Scientist: The target is a DUF4258 domain-containing protein from Rhodocyclales: MTPIESFPPSEHQARQWMQEAAEGRRRLLFSLHAEERMQQRKIGRRQIIQVLRTGTVSEPLHQDVRGDWRCNVSGRSAGMRLTVGVVLKQKPDGAWVVVATAFEGE

The starting antibody Fv, numbered sequentially along each chain, is: VH: QVQLQQSGAELARPGASVKLSCKASGYTSANSWISWVKQRTGQGLEWIGENLMAGGLTYHNEKFRGKATLTADKSSSTAYVQLSSLTSEDSAVYFCARVGMKIGMLYWGQGTLVTVSA VL: DVLMTQTPLSLPVSLGDQASISCRSSQSLLNDNGDTFLEWYLQKPGQSPKLLIYKVSNRFSGVPDRFSGSGSGTDFTLKISRVEAEDLGVYYCFQLLSDEHTFGGGTKLEIK

A model of the two together, with the target as the first chain:
């Protein structure tokens, strides 16, 4: 049984969790809203995953109005400059990384 | 509506360094990217590089690696390029520009003239 | 590096003429998702460059419809259907697919 990971993580821990999710070592989910935005803007999962793997935190970890911990990660993939909105969910089997949206400069 | 205001002209001696600034006003966020472009008198445009306003991520034309260092201060919405070990070949106008997700340089600064003279 | 080659280097015209400028890239500018990352810029004398066309054929806001872009893969063309005095200046193609973005050498549009 894995201990529940404490929240909030540091930014360094959040970056590690996102990299683990990009590499398949941590649960990665795409919200319905994120999938809709990705289709509208012609962004593939591969590009999102590359930004999670190699990007940098561009808006630091904070709680949103619903109490969810989120941050933005920015990077370049396939000629696009992407920002990926990420929500970190505390779960018994380890934190989940949820792609909540993809956009430019929001 | 984004406006980019660049710092004033620089006169420098060979071997010195100068640091040019590009202040964004209007809509700008930590997720924004600023590109830099060089133009010598009577010559074409050269892309120097770009960096994320939040910092920590920079892309360079390899010709300018070691010559141009790109930084940003998101709290003041200002991007910088530092030119080191100046020679006469660095005499040029330097432009900054705000870039988009799938689009290049949407909004341009007015340019900063750098003159390197003995 | 993606090499961008423009022709001609200088294009003398009379006002009202059609003008055509060619740009070729050393590699395809098409990404995995079907977008082609080729742009055109105009720099008028004494001014900063301005974006005219993005993704091969899309006119940027405020650009007159006498400007049109076309092409695919590695071969691209900018056309001006009826040249006006305000169109004079240097035109640059630009690729932004690769990490190191590259301008073409420029084409000077000038009066005969």
């Amino acid at each position: 049984m894995t201990p529940i990971e404490s929240f909030p993580p540091s930014e360094h821990q959040a970056r590690q969790w996102m990299q683990e999710a990009a590499e398949g070592r941590r649960r990665l989910l795409f919200s319905l809203h994120a999938e809709e935005r990705m289709q509208q803007r012609k962004i593939g999962r591969r590009q999102i995953i590359q930004v999670l793997r190699t990007g940098t935190v561009s808006e630091p970890l904070h709680q949103d109005v619903r109490g969810d911990w989120r941050c933005n990660v920015s990077g370049r993939s396939a000629g696009m400059r992407l920002t990926v909105g990420v929500v970190l969910k505390q779960k018994p089997d380890g934190a989940w990384v949820v792609v909540a949206t993809a956009f430019e400069g929001e | 509506q984004v406006q980019l205001q660049q710092s004033g002209a620089e006169l420098a001696r060979p071997g010195a360094s100068v640091k040019l600034s590009c202040k964004a006003s209007g809509y700008t966020s930590a997720n924004s990217w600023i590109s830099w472009v060089k133009q010598r008198t009577g010559q074409g445009l050269e892309w120097i590089g770009e960096n994320l306003m939040a910092g920590g991520l920079t892309y360079h034309n390899e010709k300018f690696r070691g010559k141009a260092t790109l930084t940003a201060d998101k709290s003041s919405s200002t991007a910088y390029v530092q030119l080191s070990s100046l020679t006469s070949e660095d005499s040029a106008v330097y432009f900054c520009a705000r870039v988009g997700m799938k689009i290049g340089m949407l909004y341009w600064g007015q340019g900063t003239l750098v003159t390197v003279s003995a | 590096d993606v090499l961008m080659t423009q022709t001609p280097l200088s294009l003398p015209v009379s006002l009202g003429d059609q003008a055509s400028i060619s740009c070729r890239s050393s590699q395809s500018l098409l990404n995995d998702n079907g977008d082609t990352f080729l742009e055109w810029y105009l720099q008028k004398p004494g001014q900063s460059p301005k974006l005219l066309i993005y993704k091969v054929s899309n006119r940027f806001s405020g650009v007159p419809d006498r400007f049109s872009g076309s092409g695919s893969g590695t071969d691209f063309t900018l056309k001006i259907s009826r040249v006006e005095a305000e169109d004079l200046g240097v035109y640059y193609c630009f690729q932004l697919l690769s990490d190191e973005h590259t301008f073409g050498g420029g084409t000077k549009l000038e009066i005969k």

Colleague: All structures and binding outcomes here are computed predictions, not measurements.

Scientist: What is the verdict on VH Gly56Ser + VL Asp32Glu?

Colleague: Predicted to be neutral, so the starting design remains the current lead. In CDR-L1, the longer Glu32 keeps the salt bridge to target Arg46 and adds a hydrogen bond to Gln47. In CDR-H2, Gly56 only grazes target Thr56, and serine finds no lasting contact.

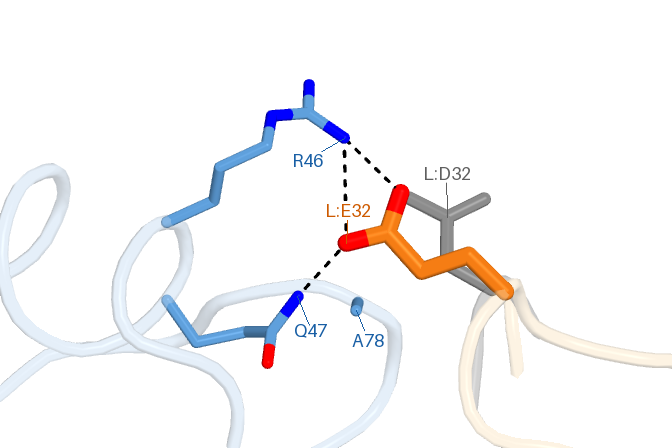
VL Asp32Glu near target Arg46, Gln47 and Ala78, with the old side chain gray, the new one orange and target residues blue. Throughout, dashed lines are the polar contacts of just the one model drawn; the text goes by what most predictions agree on, which may be fewer bonds.

Scientist: How would you describe the impact of VH Glu50Arg + VL Asp35Gly?

Colleague: Strongly negative in the prediction, with no reliable pose. VH Glu50 pairs with target Arg76 and Arg81, and VL Asp35 with target Lys42. Placing arginine beside two arginines probably causes repulsion, but removing the other acid may also matter.

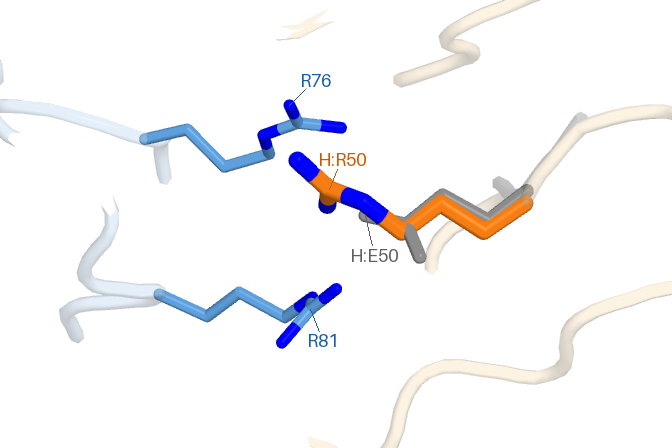
VH Glu50Arg, laid onto the earlier design's pose, with target Arg76 and Arg81.

Scientist: Will the target be bound less tightly after VL Phe37Leu?

Colleague: Yes, far less tightly, the model predicts, and it settles on no convincing complex. Phe37 in CDR-L1 rests against target Gly79. Glycine leaves its backbone exposed, which a flat ring may cover better than branched leucine.

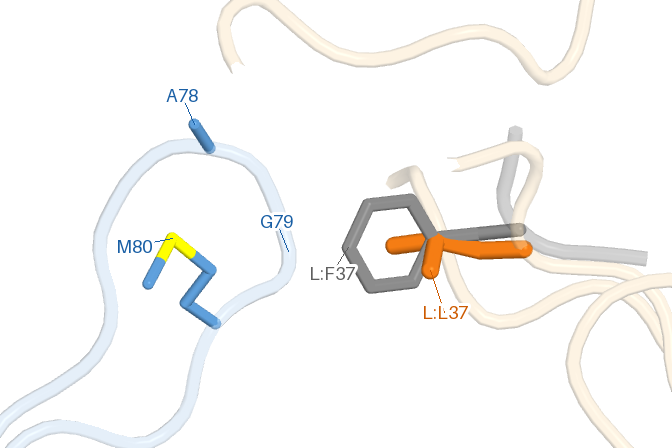
VL Phe37Leu beside target Ala78, Gly79 and Met80.

Scientist: Does VH Val99Gly make this a weaker binder?

Colleague: No, a stronger one by prediction, and it becomes the current lead. This CDR-H3 position gives up its packing against target Arg81, and VL His101 loses its hydrogen bond to that arginine. However, the VH Gly104 backbone now bonds to Arg81, perhaps because the loop has room to settle.

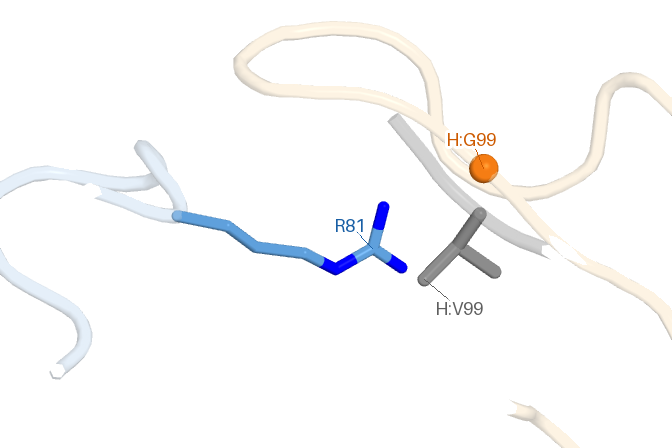
VH Val99Gly next to target Arg81.

Scientist: Does VH Gly99Asn reduce the hold on the target?

Colleague: Yes, the modelled hold is reduced, so glycine stays. Asparagine restores the packing on target Arg81 and the VL His101 bond, while the VH Gly104 bond disappears. Valine and asparagine thus both seem to obstruct a better backbone arrangement.

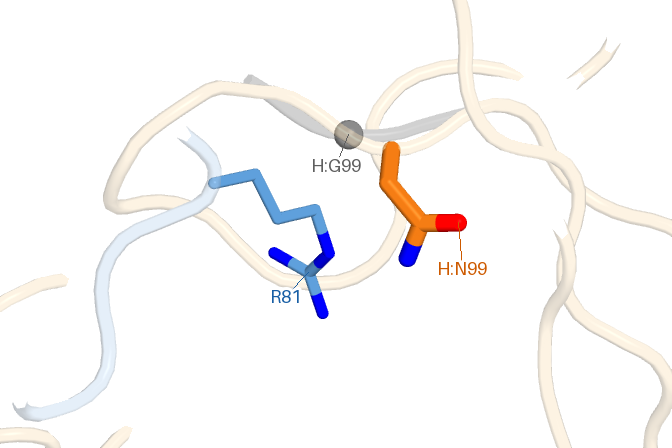
VH Gly99Asn next to target Arg81.

Scientist: With VH Trp33Phe, would you call the binder stronger or weaker?

Colleague: Neither; predicted binding is comparable, and tryptophan stays. The smaller CDR-H1 ring still covers target Gly75 and Arg81 but leaves Arg76. New CDR-H2 contacts with target Thr56 and the Arg76 backbone may compensate.

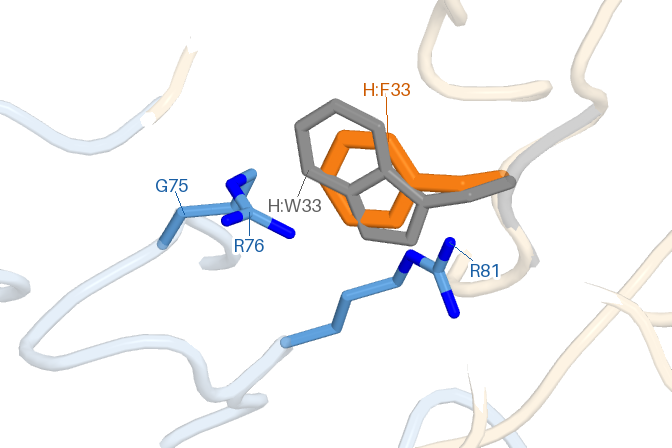
VH Trp33Phe with target Gly75, Arg76 and Arg81.

Scientist: Your verdict on VH Tyr27Trp?

Colleague: Computed as neutral, and not carried forward. Tyr27 in CDR-H1 leans on the target's terminal Glu106, whereas tryptophan makes no consistent contact. That packing appears dispensable.

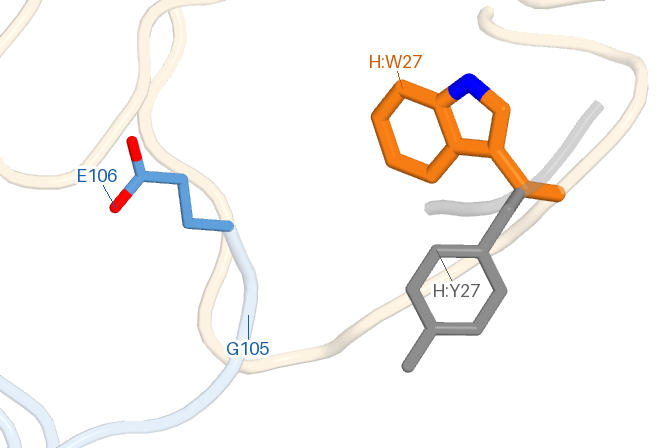
VH Tyr27Trp near target Gly105 and Glu106.

Scientist: What impact does VH Leu52His + VL His101Asp have?

Colleague: Most likely positive, and this design becomes the current lead. In CDR-L3, Asp101 replaces histidine's hydrogen bond and packing with a salt bridge to target Arg76. In CDR-H2, position 52 shifts from target Ser74 to Thr56 and Ser58. The backbone of VL Leu96 and the side chain of VH Tyr59 also gain bonds to Arg76. Charge pairing is a plausible explanation, though neither substitution is isolated.

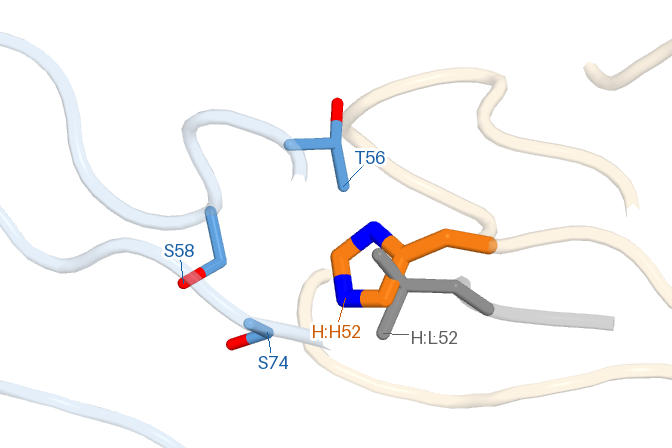
VH Leu52His with target Thr56, Ser58 and Ser74.

Scientist: Is the target bound less tightly after VH Leu57Gln + VL Leu97Tyr?

Colleague: No, more tightly in the model, making this the current lead. VH Gln57 keeps leucine's packing on target Gly55 and Thr56, and its amide adds hydrogen bonds to Thr56 and the Thr54 backbone. VL Tyr97, like leucine, touches target Ala78 and bonds backbone to backbone with Gly79. VH Trp33 gains a backbone bond to target Glu106. Glutamine suits this polar patch, but the credit belongs to the pair.

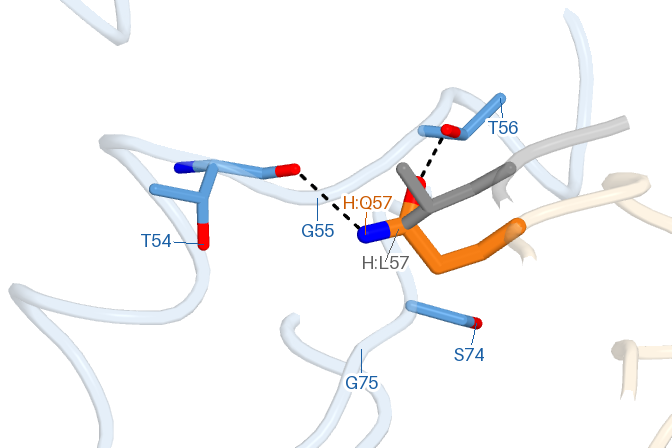
VH Leu57Gln with target Thr54, Gly55, Thr56, Ser74 and Gly75.

Scientist: Does VH Gly55Asn weaken the binder?

Colleague: Yes, it is predicted to be weaker, so glycine stays. Where glycine only skims the target strand, asparagine packs on Thr56 and bonds to the Val57 backbone. Yet VH Gln57 loses target Thr54, VH His52 loses Ser74, and VH Trp33 loses Arg76. The added side chain may displace its neighbours.

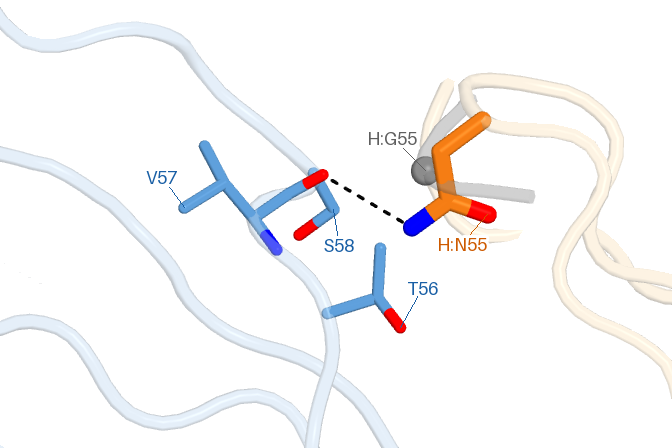
VH Gly55Asn along target Thr56, Val57 and Ser58.

Scientist: Does VH Trp33Phe + VH Gly100Arg loosen the hold?

Colleague: Yes, the predicted hold drops sharply. Phe33 still packs on target Gly75, Arg76 and Arg81 but lacks the backbone bond to Glu106. Arg100 in CDR-H3, like glycine, hardly reaches the target, and VH Gln57 loses its hydrogen bonds. Phenylalanine alone is tolerated in an earlier design, so suspicion falls on arginine or the combination.

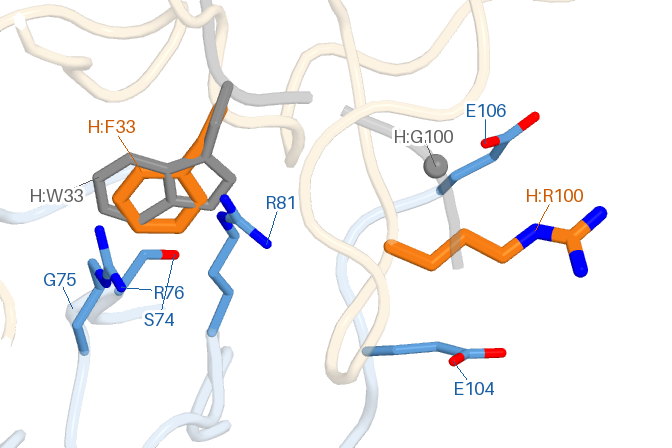
VH Trp33Phe + VH Gly100Arg with target Ser74, Gly75, Arg76, Arg81, Glu104 and Glu106.

Scientist: Would VH Tyr59Phe give a stronger or weaker binder?

Colleague: Weaker, by prediction. This CDR-H2 ring still lies against target Arg76, but without the hydroxyl it loses the bond to that residue's backbone, along with the Gly75 contact. The backbone bonds from VH Asn31 and Trp33 to target Glu106 also go. The hydroxyl probably helps position the interface.

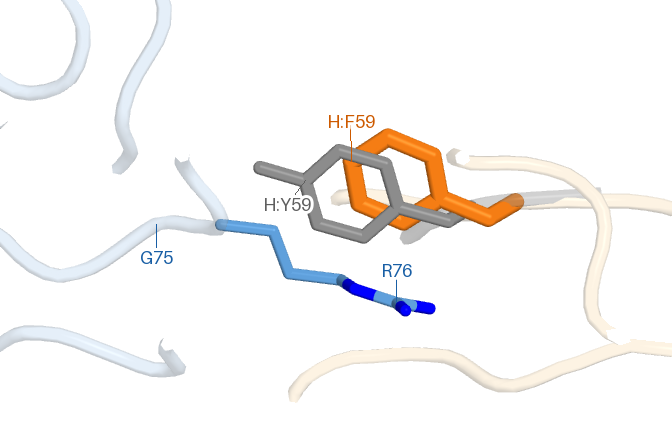
VH Tyr59Phe beside target Gly75 and Arg76.

Scientist: And the verdict on VH Gly55Ile + VL Asp101Ser?

Colleague: Predicted to be detrimental. VH Ile55 adds packing on target Thr56 and Ser58, but VH Trp33 and His52 lose contacts, much as with asparagine there. VL Ser101 offers target Arg76 only a hydrogen bond in place of a salt bridge. Crowding, lost charge or both could be responsible.

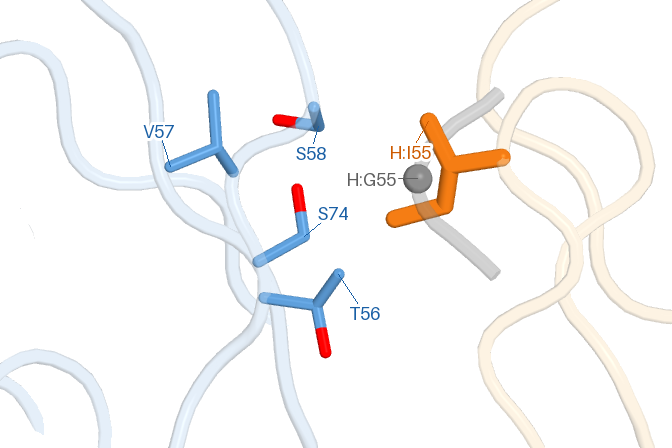
VH Gly55Ile with target Thr56, Val57, Ser58 and Ser74.

Scientist: How would you describe the effect of VH Asn31Arg + VL Tyr97Leu?

Colleague: Most likely negative. VH Arg31 gains a salt bridge to target Glu59 and packs on Phe103 and Glu106, but gives up asparagine's bonds to Thr83 and the Glu106 backbone. VL Leu97 keeps target Ala78 and loses the Gly79 bond, although leucine makes that bond in an earlier design. The new salt bridge apparently cannot offset these losses.

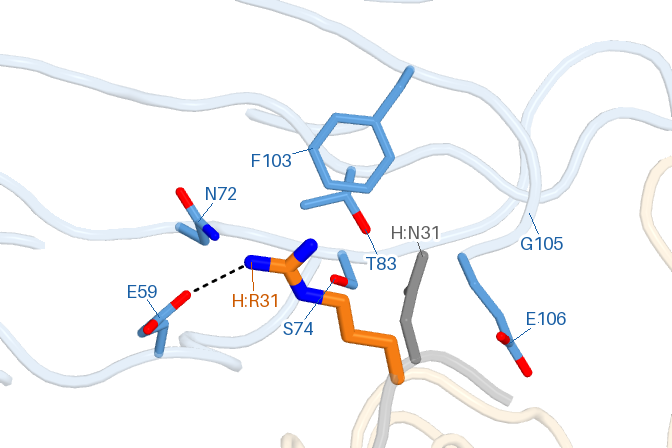
VH Asn31Arg among target Glu59, Asn72, Ser74, Thr83, Phe103, Gly105 and Glu106.

Scientist: Will binding be less tight after VH Asn31Gly + VH Tyr59Trp?

Colleague: Yes, much less tight in the model. Gly31 loses asparagine's bonds to target Thr83 and Glu106. Trp59 still covers target Gly75 and Arg76 but, like phenylalanine, misses the backbone bond. Both positions shed polar contacts, so either could contribute.

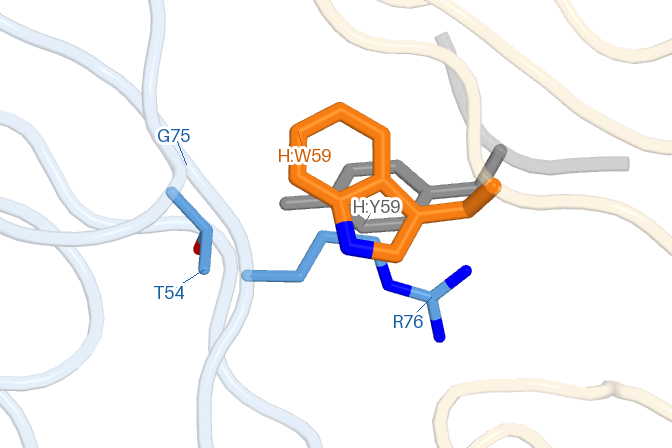
VH Tyr59Trp near target Thr54, Gly75 and Arg76.

Scientist: Does VH Gln57Tyr + VL Leu96Gln make a weaker binder?

Colleague: Yes, far weaker by prediction. VH Tyr57 only brushes target Thr54 and Thr56, losing glutamine's hydrogen bonds, and the CDR-H1 backbone bonds to target Glu106 vanish. VL Gln96 keeps its backbone bond to target Arg76 and adds one to Gly79. The contacts point toward the bulky tyrosine, without proving it.

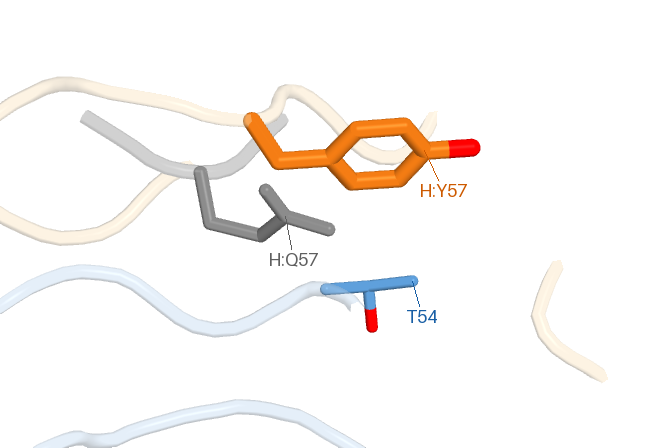
VH Gln57Tyr near target Thr54, with the old binder laid onto the new pose.

Scientist: Which design is best overall, and what does this target want?

Colleague: The best carries VH Leu52His + VH Leu57Gln + VH Val99Gly + VL Leu97Tyr + VL His101Asp. It is predicted to bind far better than the start, with a confidently modelled interface: VH: QVQLQQSGAELARPGASVKLSCKASGYTSANSWISWVKQRTGQGLEWIGENHMAGGQTYHNEKFRGKATLTADKSSSTAYVQLSSLTSEDSAVYFCARGGMKIGMLYWGQGTLVTVSA VL: DVLMTQTPLSLPVSLGDQASISCRSSQSLLNDNGDTFLEWYLQKPGQSPKLLIYKVSNRFSGVPDRFSGSGSGTDFTLKISRVEAEDLGVYYCFQLYSDEDTFGGGTKLEIK

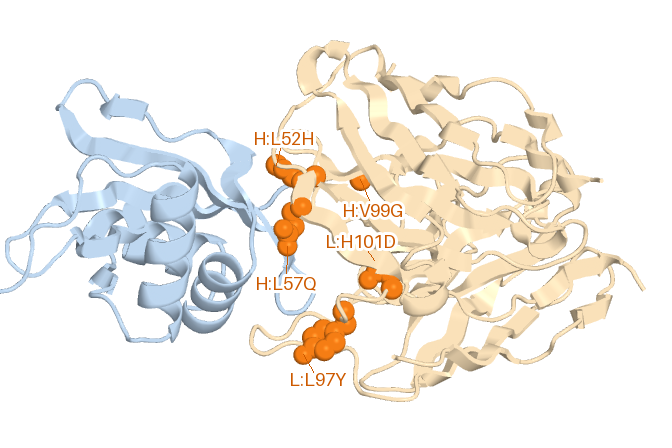
The whole final complex, with the target pale blue, the binder pale orange and side chains differing from the start as orange spheres.

Colleague: The predictions favor a binder built around target Arg76 and Arg81. Acids at VH 50 and VL 101 supply countercharge, while the backbones of VH Ile103 and Gly104 and VL Leu96 and Ser98 supply hydrogen bonds. At VL 32, either acid pairs with target Arg46.

They also favor rings over the target's glycines: VL Phe37 on Gly79, and tryptophan or phenylalanine at VH 33 on Gly75. VH 59 does best as tyrosine, whose hydroxyl reaches the Arg76 backbone. The favored designs place amides at VH 57, facing target Thr54 and Thr56, and at VH 31, facing Thr83.

Glycine is preferred at VH 55 and 99. Avoid filling those positions, removing the VL 37 ring or the VH 59 hydroxyl, and probably placing arginine at VH 50 or 100. An extra contact seems of little use when it disturbs the surrounding ones.